Interviewer: The target is a DUF4440 domain-containing protein from Burkholderiaceae: MNAVAERSPALVAPDAQTLSRLRDLDAAMLALPQTEIAIDHLIHGGMYARTAHVPADQLVSGALLHRATVLVISGDVTVFTGTDAVRLTGFHILPGSAGRKQLFRTHTETHMTMVLRSDAQSVDEAEHEFTSEPELLMKSAGSVTITGEKA

The starting nanobody, numbered sequentially along the chain, is: QVQLVESGGGSVQAGGSLRLSCVASGDNFIFELMGWFRQAPGKEREGVAALMDGSSTKYYADSVKGRFTVSLDNAKNTVYLQMNSLKPEDTALYYCAALALRERSKSIWDIFDYWGQGTQVTVSA

The two are predicted to dock like this:
Amino acid sequence: MNAVAERSPALVAPDAQTLSRLRDLDAAMLALPQTEIAIDHLIHGGMYARTAHVPADQLVSGALLHRATVLVISGDVTVFTGTDAVRLTGFHILPGSAGRKQLFRTHTETHMTMVLRSDAQSVDEAEHEFTSEPELLMKSAGSVTITGEKA
Amino acid sequence: QVQLVESGGGSVQAGGSLRLSCVASGDNFIFELMGWFRQAPGKEREGVAALMDGSSTKYYADSVKGRFTVSLDNAKNTVYLQMNSLKPEDTALYYCAALALRERSKSIWDIFDYWGQGTQVTVSA
Repeated sequence: MNAVAERSPALVAPDAQTLSRLRDLDAAMLALPQTEIAIDHLIHGGMYARTAHVPADQLVSGALLHRATVLVISGDVTVFTGTDAVRLTGFHILPGSAGRKQLFRTHTETHMTMVLRSDAQSVDEAEHEFTSEPELLMKSAGSVTITGEKA
Repeated sequence: QVQLVESGGGSVQAGGSLRLSCVASGDNFIFELMGWFRQAPGKEREGVAALMDGSSTKYYADSVKGRFTVSLDNAKNTVYLQMNSLKPEDTALYYCAALALRERSKSIWDIFDYWGQGTQVTVSA
């Protein structure tokens, strides 16, 4: 940060053909046994933060996100966009455009936090705001924190 | 270019065994995920078994656990499906599939999904 920083890639919305390919892969992946992944949720000050704690060697299908996000990644993960892939090692903060959808392959334990604007008062409400693919949201025990702080 | 070539399908009586093979070829490709899918007439395609590059973990549909075994011979880029205790409901067209990566530049990769032509498995009562 105090030297010339390398730019982290931006995660953009795929075109319709690419999105269709990613959705076909979703169907195949959902037919396979799913690993439980811990998800922490935070609703604070007009923001929703969702943190996935993903073990090494997992292939995770991300839901289509209708909202722009800031994605914070710590670990070693390959991000698949349907036409290319980018390997991210270490700590990264990435812009994510509305409409983005990716697959993630973790190489080590990797923590991924997305932050987005939300006026939701519950996790269920927030999730319905940002995606129409709830079957791809990982189910796992984790913390839920809702502060009531306004933006 | 990636090609997936399946073999080993055929007809067998219930309780029998078959071994499917899928040879993957492609210069400068890394096969991130390789696996088997099947489709019976009038039904949706379903995942049967898979493994990921660099992982000893194997994935199986509940309907085949304990009967089918997926394995990989890295030297030959060949994935196998050993099918034991076959049942009539295993009758389907079996497809090999792979998620393949090709390096475009440092830390940036092209991603492709490839499918074989399928090999028929028919299990008689």

Designer: All structures and binding effects here are a model's predictions, with no experiment behind them.

Interviewer: What do Leu33 to Val, Leu99 to Tyr and Leu101 to Asn do to the nanobody?

Designer: That mutant ranks far worse, with no reliable binding pose. Leu101 in CDR3 originally rests against target Phe80, while Leu33 and Leu99 only graze the target. Polar Asn may suit that aromatic ring poorly, but any of the three could be responsible.

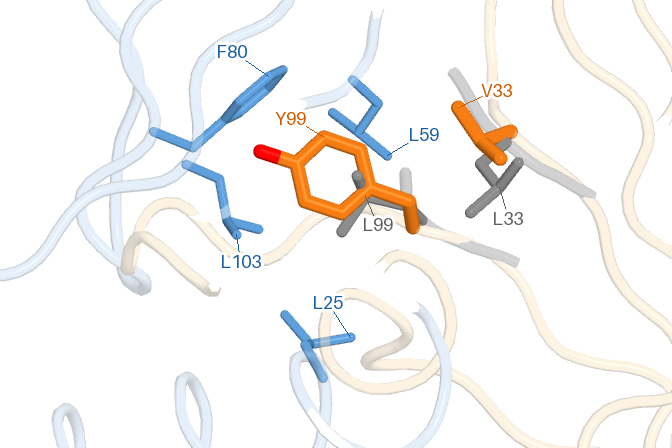
Leu99 to Tyr and Leu33 to Val, overlaid on the earlier pose near target Leu25 and Leu59, with old side chains gray, new ones orange and target residues blue. Here and below, any dashes link polar atoms that lie close in one sampled model; the text follows the consensus of the predictions, so the two can differ.

Interviewer: And Thr57 to Asn alone?

Designer: It comes out far behind, and the model cannot place it confidently. Thr57 in CDR2 has no consistent target contact to lose, so the contacts don't explain this.

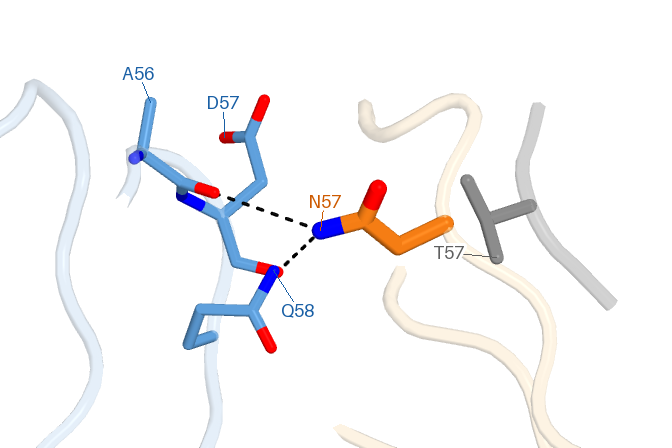
Thr57 to Asn, with target Ala56, Asp57 and Gln58.

Interviewer: What about Ala50 to Leu, Leu99 to Val and Ser107 to Ala?

Designer: Far worse, again without a dependable pose. The original residues only brush target Leu32, Leu25 and Ala85, respectively. Enlarging Ala50 might crowd its surroundings, though nothing isolates that effect.

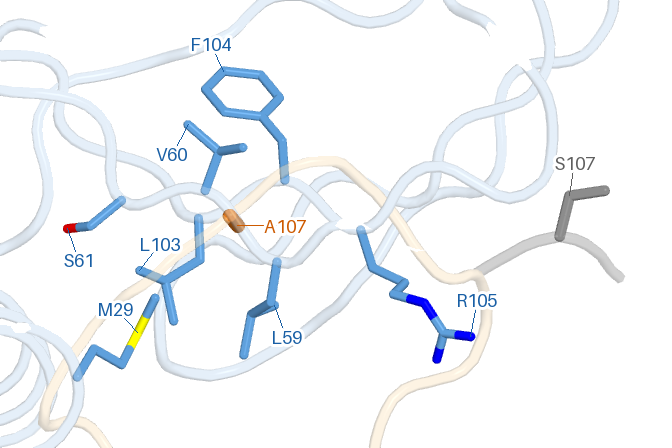
Ser107 to Ala, overlaid on the earlier pose, with target residues including Leu59, Leu103 and Arg105.

Interviewer: How do Glu32 to Leu, Met52 to Leu and Glu103 to Phe fare?

Designer: They rank worse, and the pose is uncertain. In the starting design, Glu32 in CDR1 forms a salt bridge with target Arg105, and Met52 lies against target Asp57, Gln58, Leu59 and Arg105. Glu103 has no regular partner. Leucine cannot keep that bridge, but the cause remains open.

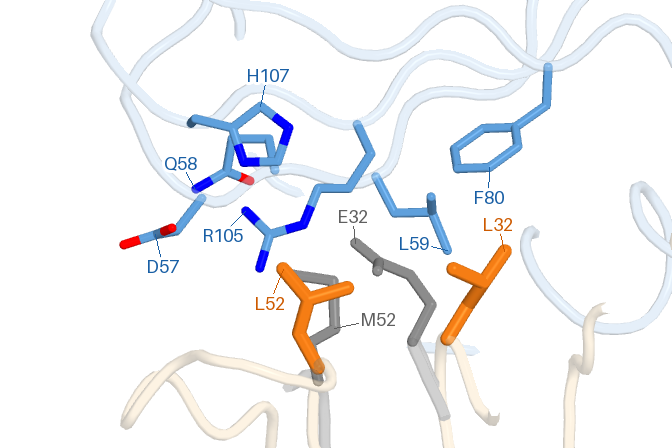
Met52 to Leu and Glu32 to Leu, with target Asp57, Leu59, Phe80 and Arg105.

Interviewer: What happens with Phe112 to Gly?

Designer: It ranks better and becomes the current lead. The CDR3 phenylalanine only skims target Arg21, and glycine only skims target Leu25. Elsewhere, Ser55 gains a hydrogen bond to target Asp57, Leu99 reaches target Met29 and Leu101 reaches target Ala85, though Met52 leaves target Leu59. Removing the ring may let the loop settle differently.

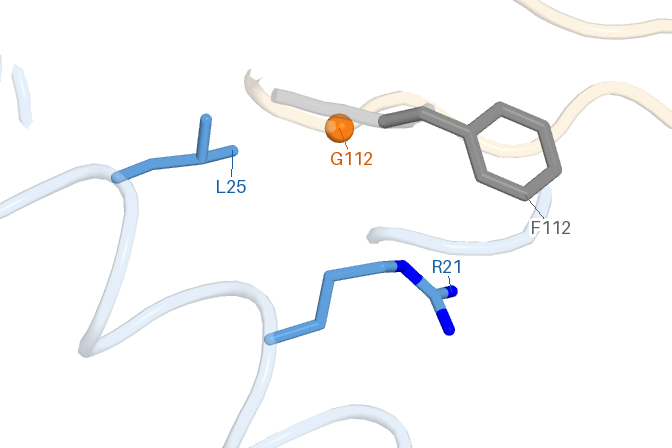
Phe112 to Gly, with target Arg21 and Leu25.

Interviewer: From there, Leu101 to His, Ile108 to Leu and Gly112 to Arg?

Designer: The prediction puts that far behind the current lead. His101 keeps target Phe80 but loses Ala85, and position 108 loses its faint contact with target Thr83. Arg112 presses against target Arg21, bringing two positive charges together, which plausibly contributes.

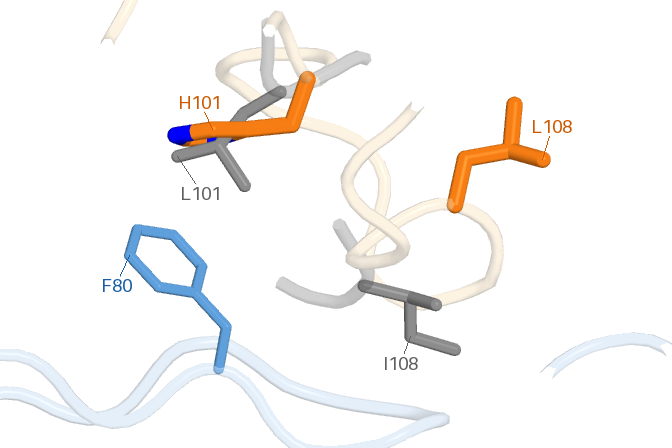
Ile108 to Leu and Leu101 to His, with target Phe80.

Interviewer: Suppose Gly112 to Arg comes with Asp53 to Tyr and Ser55 to Glu.

Designer: That ranks far worse, with no trustworthy pose. In the lead, Asp53 has a backbone hydrogen bond with target Arg105, and Ser55 bonds to target Asp57. Glu55 could repel that aspartate, adding to the possible charge conflict at 112.

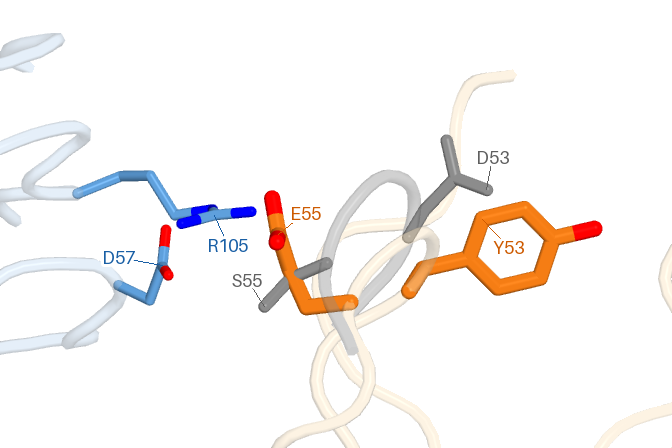
Ser55 to Glu and Asp53 to Tyr, with target Asp57 and Arg105.

Interviewer: And Thr57 to Trp, Gly112 to Arg and Asp113 to Tyr?

Designer: They come out far behind, leaving the pose unresolved. The lead's Thr57 hydrogen-bonds to target Asp57, while Asp113 touches target Leu25 and the like-charged Asp24. Tyrosine removes that charge conflict, but three larger side chains may be too much to accommodate.

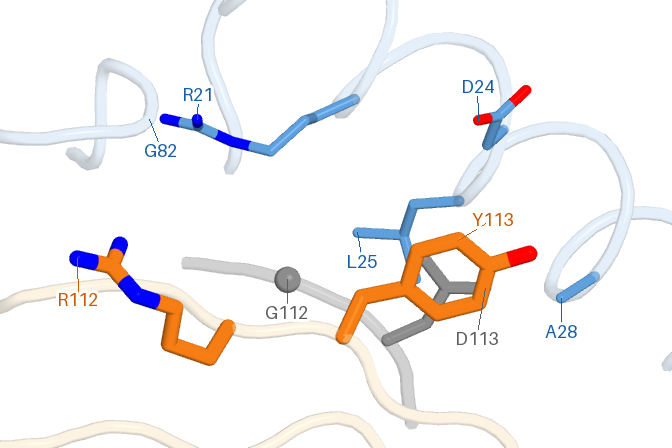
Asp113 to Tyr and Gly112 to Arg, with target Arg21, Asp24 and Leu25.

Interviewer: What does Asp110 to Tyr do by itself?

Designer: It ranks worse. Asp110 in CDR3 makes a salt bridge with Arg21 on a target helix, whereas tyrosine finds no lasting partner. Trp109 gains packing on target Phe80 and Ala85, but Leu33, Phe37 and Leu99 each lose a contact. The charge pair probably helps position the binder.

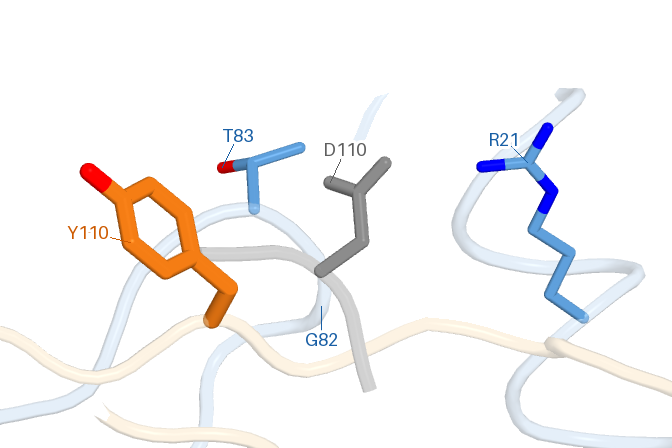
Asp110 to Tyr, with target Arg21, Gly82 and Thr83.

Interviewer: How about Ile111 to Tyr?

Designer: That mutant comes out behind. Ile111 contacts target Leu25, Phe80 and Gly82, with a backbone hydrogen bond to Arg21. Tyrosine gives up Leu25 and Arg21, spreads along the target's Gly82 to Ala85 stretch and bonds to its backbone at Thr81 and Gly82. Meanwhile, Asp53 loses its bond to target Arg105. The ring may gain local contacts by shifting the whole binder.

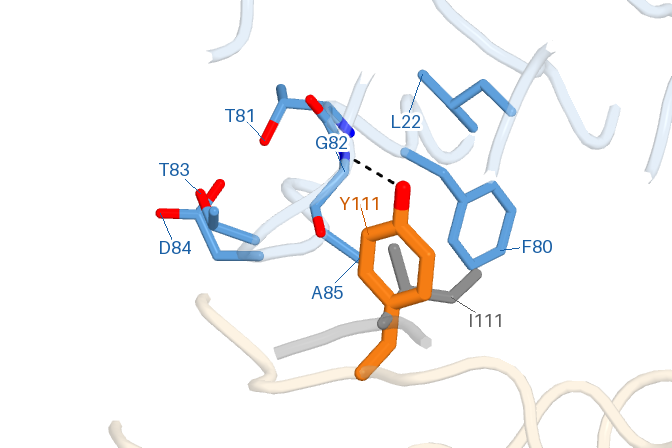
Ile111 to Tyr, with target Leu22 and Phe80 through Ala85.

Interviewer: Take Leu33 to Gln, Asp53 to Tyr and Thr57 to Ser.

Designer: Far worse, and no convincing pose emerges. Leu33 in CDR1 nestles against target Leu32 and Leu59, a greasy patch that should suit glutamine poorly. The other substitutions alter residues bonded to target Arg105 and Asp57, so the cause may be shared.

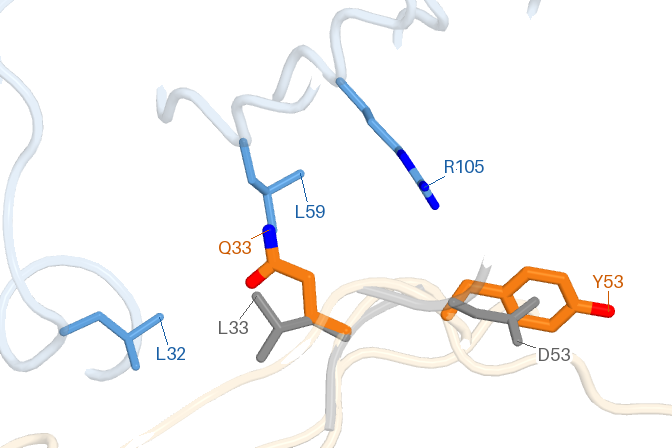
Asp53 to Tyr and Leu33 to Gln, overlaid on the earlier pose near target Leu32, Leu59 and Arg105.

Interviewer: What about Ser55 to Arg, Ser107 to Trp and Ile111 to Phe?

Designer: This one falls far behind, without a credible placement. Arginine might seem a natural partner for target Asp57, but it is much longer than the serine already bonded there. Ser107 only grazes target Asp84. Phe111 could share the difficulty seen with tyrosine, although it isn't tested alone.

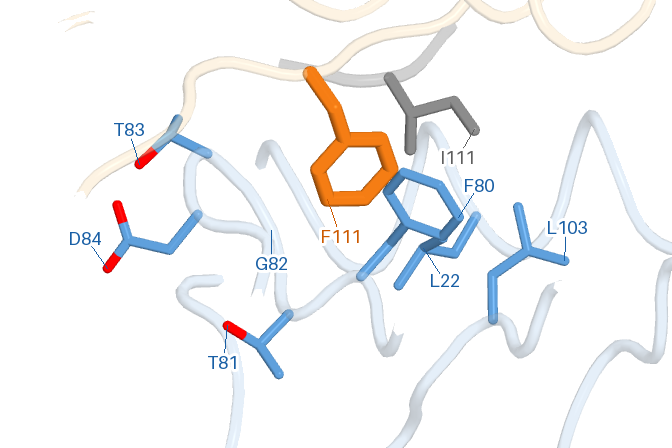
Ile111 to Phe, with target Leu22, Phe80, Gly82 and Leu103.

Interviewer: And Ser107 to Trp with Asp110 to Tyr and Gly112 to Phe?

Designer: The mutant ranks far worse. Trp107 reaches target Arg7, but Tyr110 trades the Arg21 salt bridge for glancing contacts with target Thr83 and Asp84, and Phe112 finds no steady partner. The changes at 110 and 112 each go in a direction already disfavored alone.

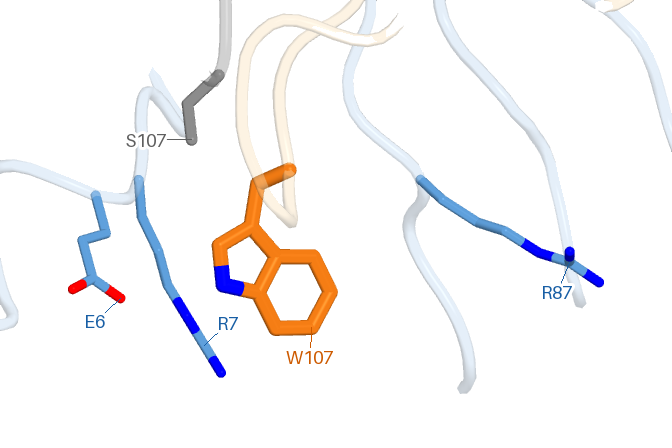
Ser107 to Trp, with target Glu6, Arg7 and Arg87.

Interviewer: How do Met52 to Leu, Ile108 to Phe and Trp109 to Gly compare?

Designer: They come out ahead, and all three enter the current lead. Leu52 keeps target Arg105 and swaps Gln58 for Asp57. Phe108 lies against target Thr83 and Asp84, where isoleucine hardly reaches, while Gly109 loses tryptophan's backbone bonds to those residues. Tyr59 gains a hydrogen bond to target Gln58, and Leu101 leaves target Phe80 and Ala85. Moving the aromatic ring one position may suit this target loop, but no single substitution can take the credit.

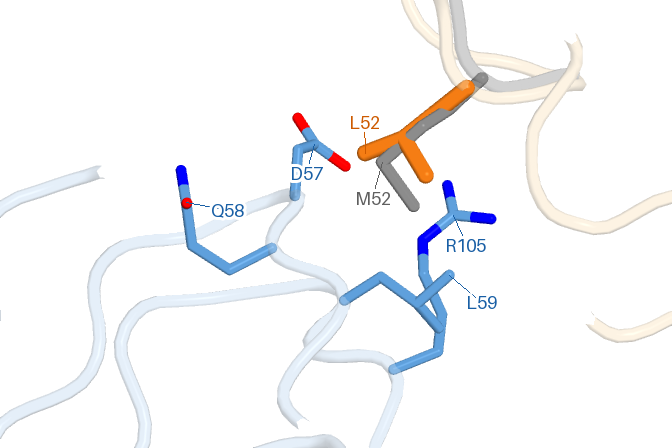
Met52 to Leu, with target Asp57, Gln58, Leu59 and Arg105.

Interviewer: What does Thr57 to Asn do in this background?

Designer: It ranks far worse here too. Threonine now only brushes target Asp57, whereas asparagine packs against it and bonds to its backbone. However, Tyr59 loses target Gln58, Leu33 loses target Leu32 and Leu99 loses target Ala28. Perhaps branched threonine helps shape CDR2, which would fit the poor showing of every mutant replacing it.

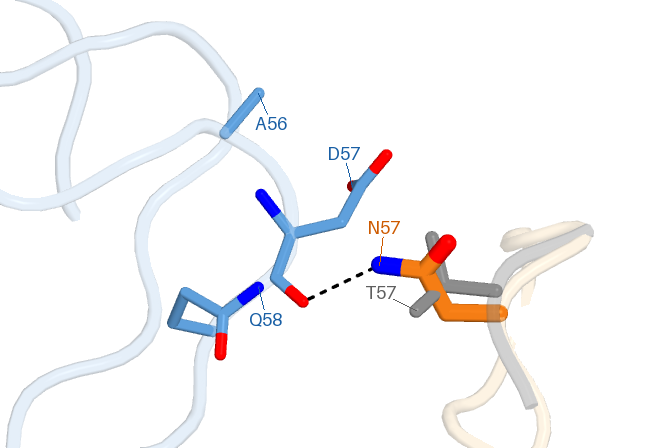
Thr57 to Asn, with target Ala56, Asp57 and Gln58.

Interviewer: And Leu52 to Ile, Gly109 to Ala and Gly112 to Ser?

Designer: Those come out far behind. Ile52 keeps target Arg105 and shifts from Asp57 to Gln58. Ala109 restores backbone bonds to target Thr83 and Asp84, and Ser112 skims target Arg21 and Leu25. Leu99, Arg102 and Ile111 each lose a contact. The loop may need glycine's backbone freedom, though the contacts don't account for so large a drop.

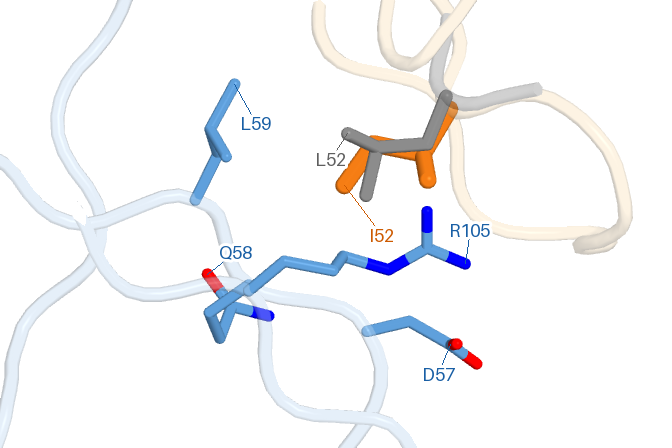
Leu52 to Ile, with target Asp57, Gln58, Leu59 and Arg105.

Interviewer: What about Leu52 to Phe, Ile111 to Leu and Asp113 to Thr?

Designer: The combination ranks worse. Phe52 adds target Gln58 and Leu59. Leu111 keeps isoleucine's packing but loses its backbone bond to target Gly82. Thr113 removes the negative charge near target Asp24, yet makes only light contact with target Leu25 and Ala28. Looser CDR3 contacts may outweigh the gains.

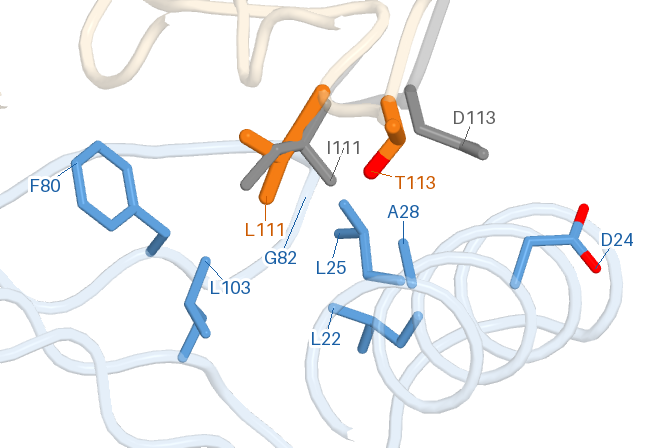
Ile111 to Leu and Asp113 to Thr, with target Asp24, Leu25, Ala28, Phe80 and Gly82.

Interviewer: And Glu32 to Leu, Leu99 to Ile and Asp113 to Val?

Designer: That ranks better and becomes the current lead. Binder Leu32 stays on target Phe80 while giving up the Arg105 salt bridge. Ile99 keeps target Leu25 and exchanges Ala28 for Met29 and Leu59. Val113 fits against target Asp24, Leu25 and Ala28 without aspartate's charge conflict, and Leu101 regains target Phe80. Better hydrophobic packing is a plausible explanation for the group. Leu32 and Leu52 both appeared in an earlier mutant that ranked worse, so context matters.

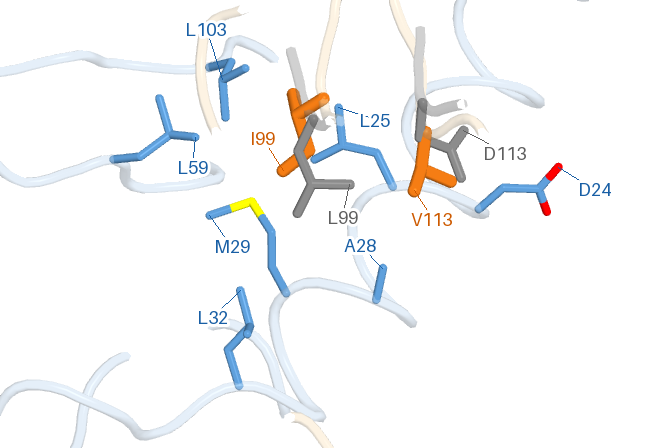
Leu99 to Ile and Asp113 to Val, with target Asp24, Leu25, Ala28, Met29 and Leu59.

Interviewer: Which design is best overall?

Designer: That one, which ranks far better than the start and has a confidently predicted interface. It carries Glu32 to Leu, Met52 to Leu, Leu99 to Ile, Ile108 to Phe, Trp109 to Gly, Phe112 to Gly and Asp113 to Val.

Its sequence is: QVQLVESGGGSVQAGGSLRLSCVASGDNFIFLLMGWFRQAPGKEREGVAALLDGSSTKYYADSVKGRFTVSLDNAKNTVYLQMNSLKPEDTALYYCAAIALRERSKSFGDIGVYWGQGTQVTVSA

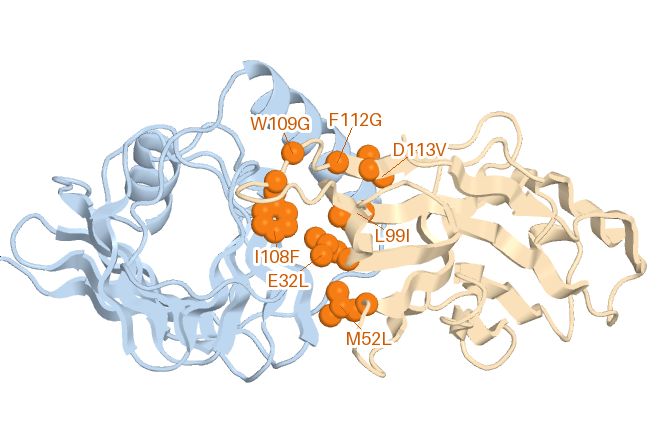
The final complex, with the target pale blue, the binder pale orange and side chains that differ from the start as orange spheres.

Interviewer: So what does this target want from a binder?

Designer: The predictions favor hydrophobic cover for the target's Leu25, Ala28, Met29, Leu32 and Leu59, supplied by aliphatic Leu33, Ile99 and Val113 and framework Phe37 and Trp115. Binder Leu32 and Leu101 cover target Phe80, Ile111 meets target Leu22, and aromatic Phe108 lies along target Thr83 to Ala85. In CDR2, Leu52 packs across target Asp57 to Leu59 and Arg105.

Around that core, they favor acidic Asp110 and hydrogen-bonding Tyr114 facing target Arg21, small polar Ser55 at target Asp57, and Asp53's backbone bond to target Arg105. They also favor keeping Thr57 and having glycine at 112, and perhaps at 109.

Single substitutions argue against Asn57, Tyr110, Tyr111 and Phe112. Combined ones suggest, less firmly, avoiding positive charge beside target Arg21, negative charge beside target Asp24 or Asp57, and polar residues on the hydrophobic patches.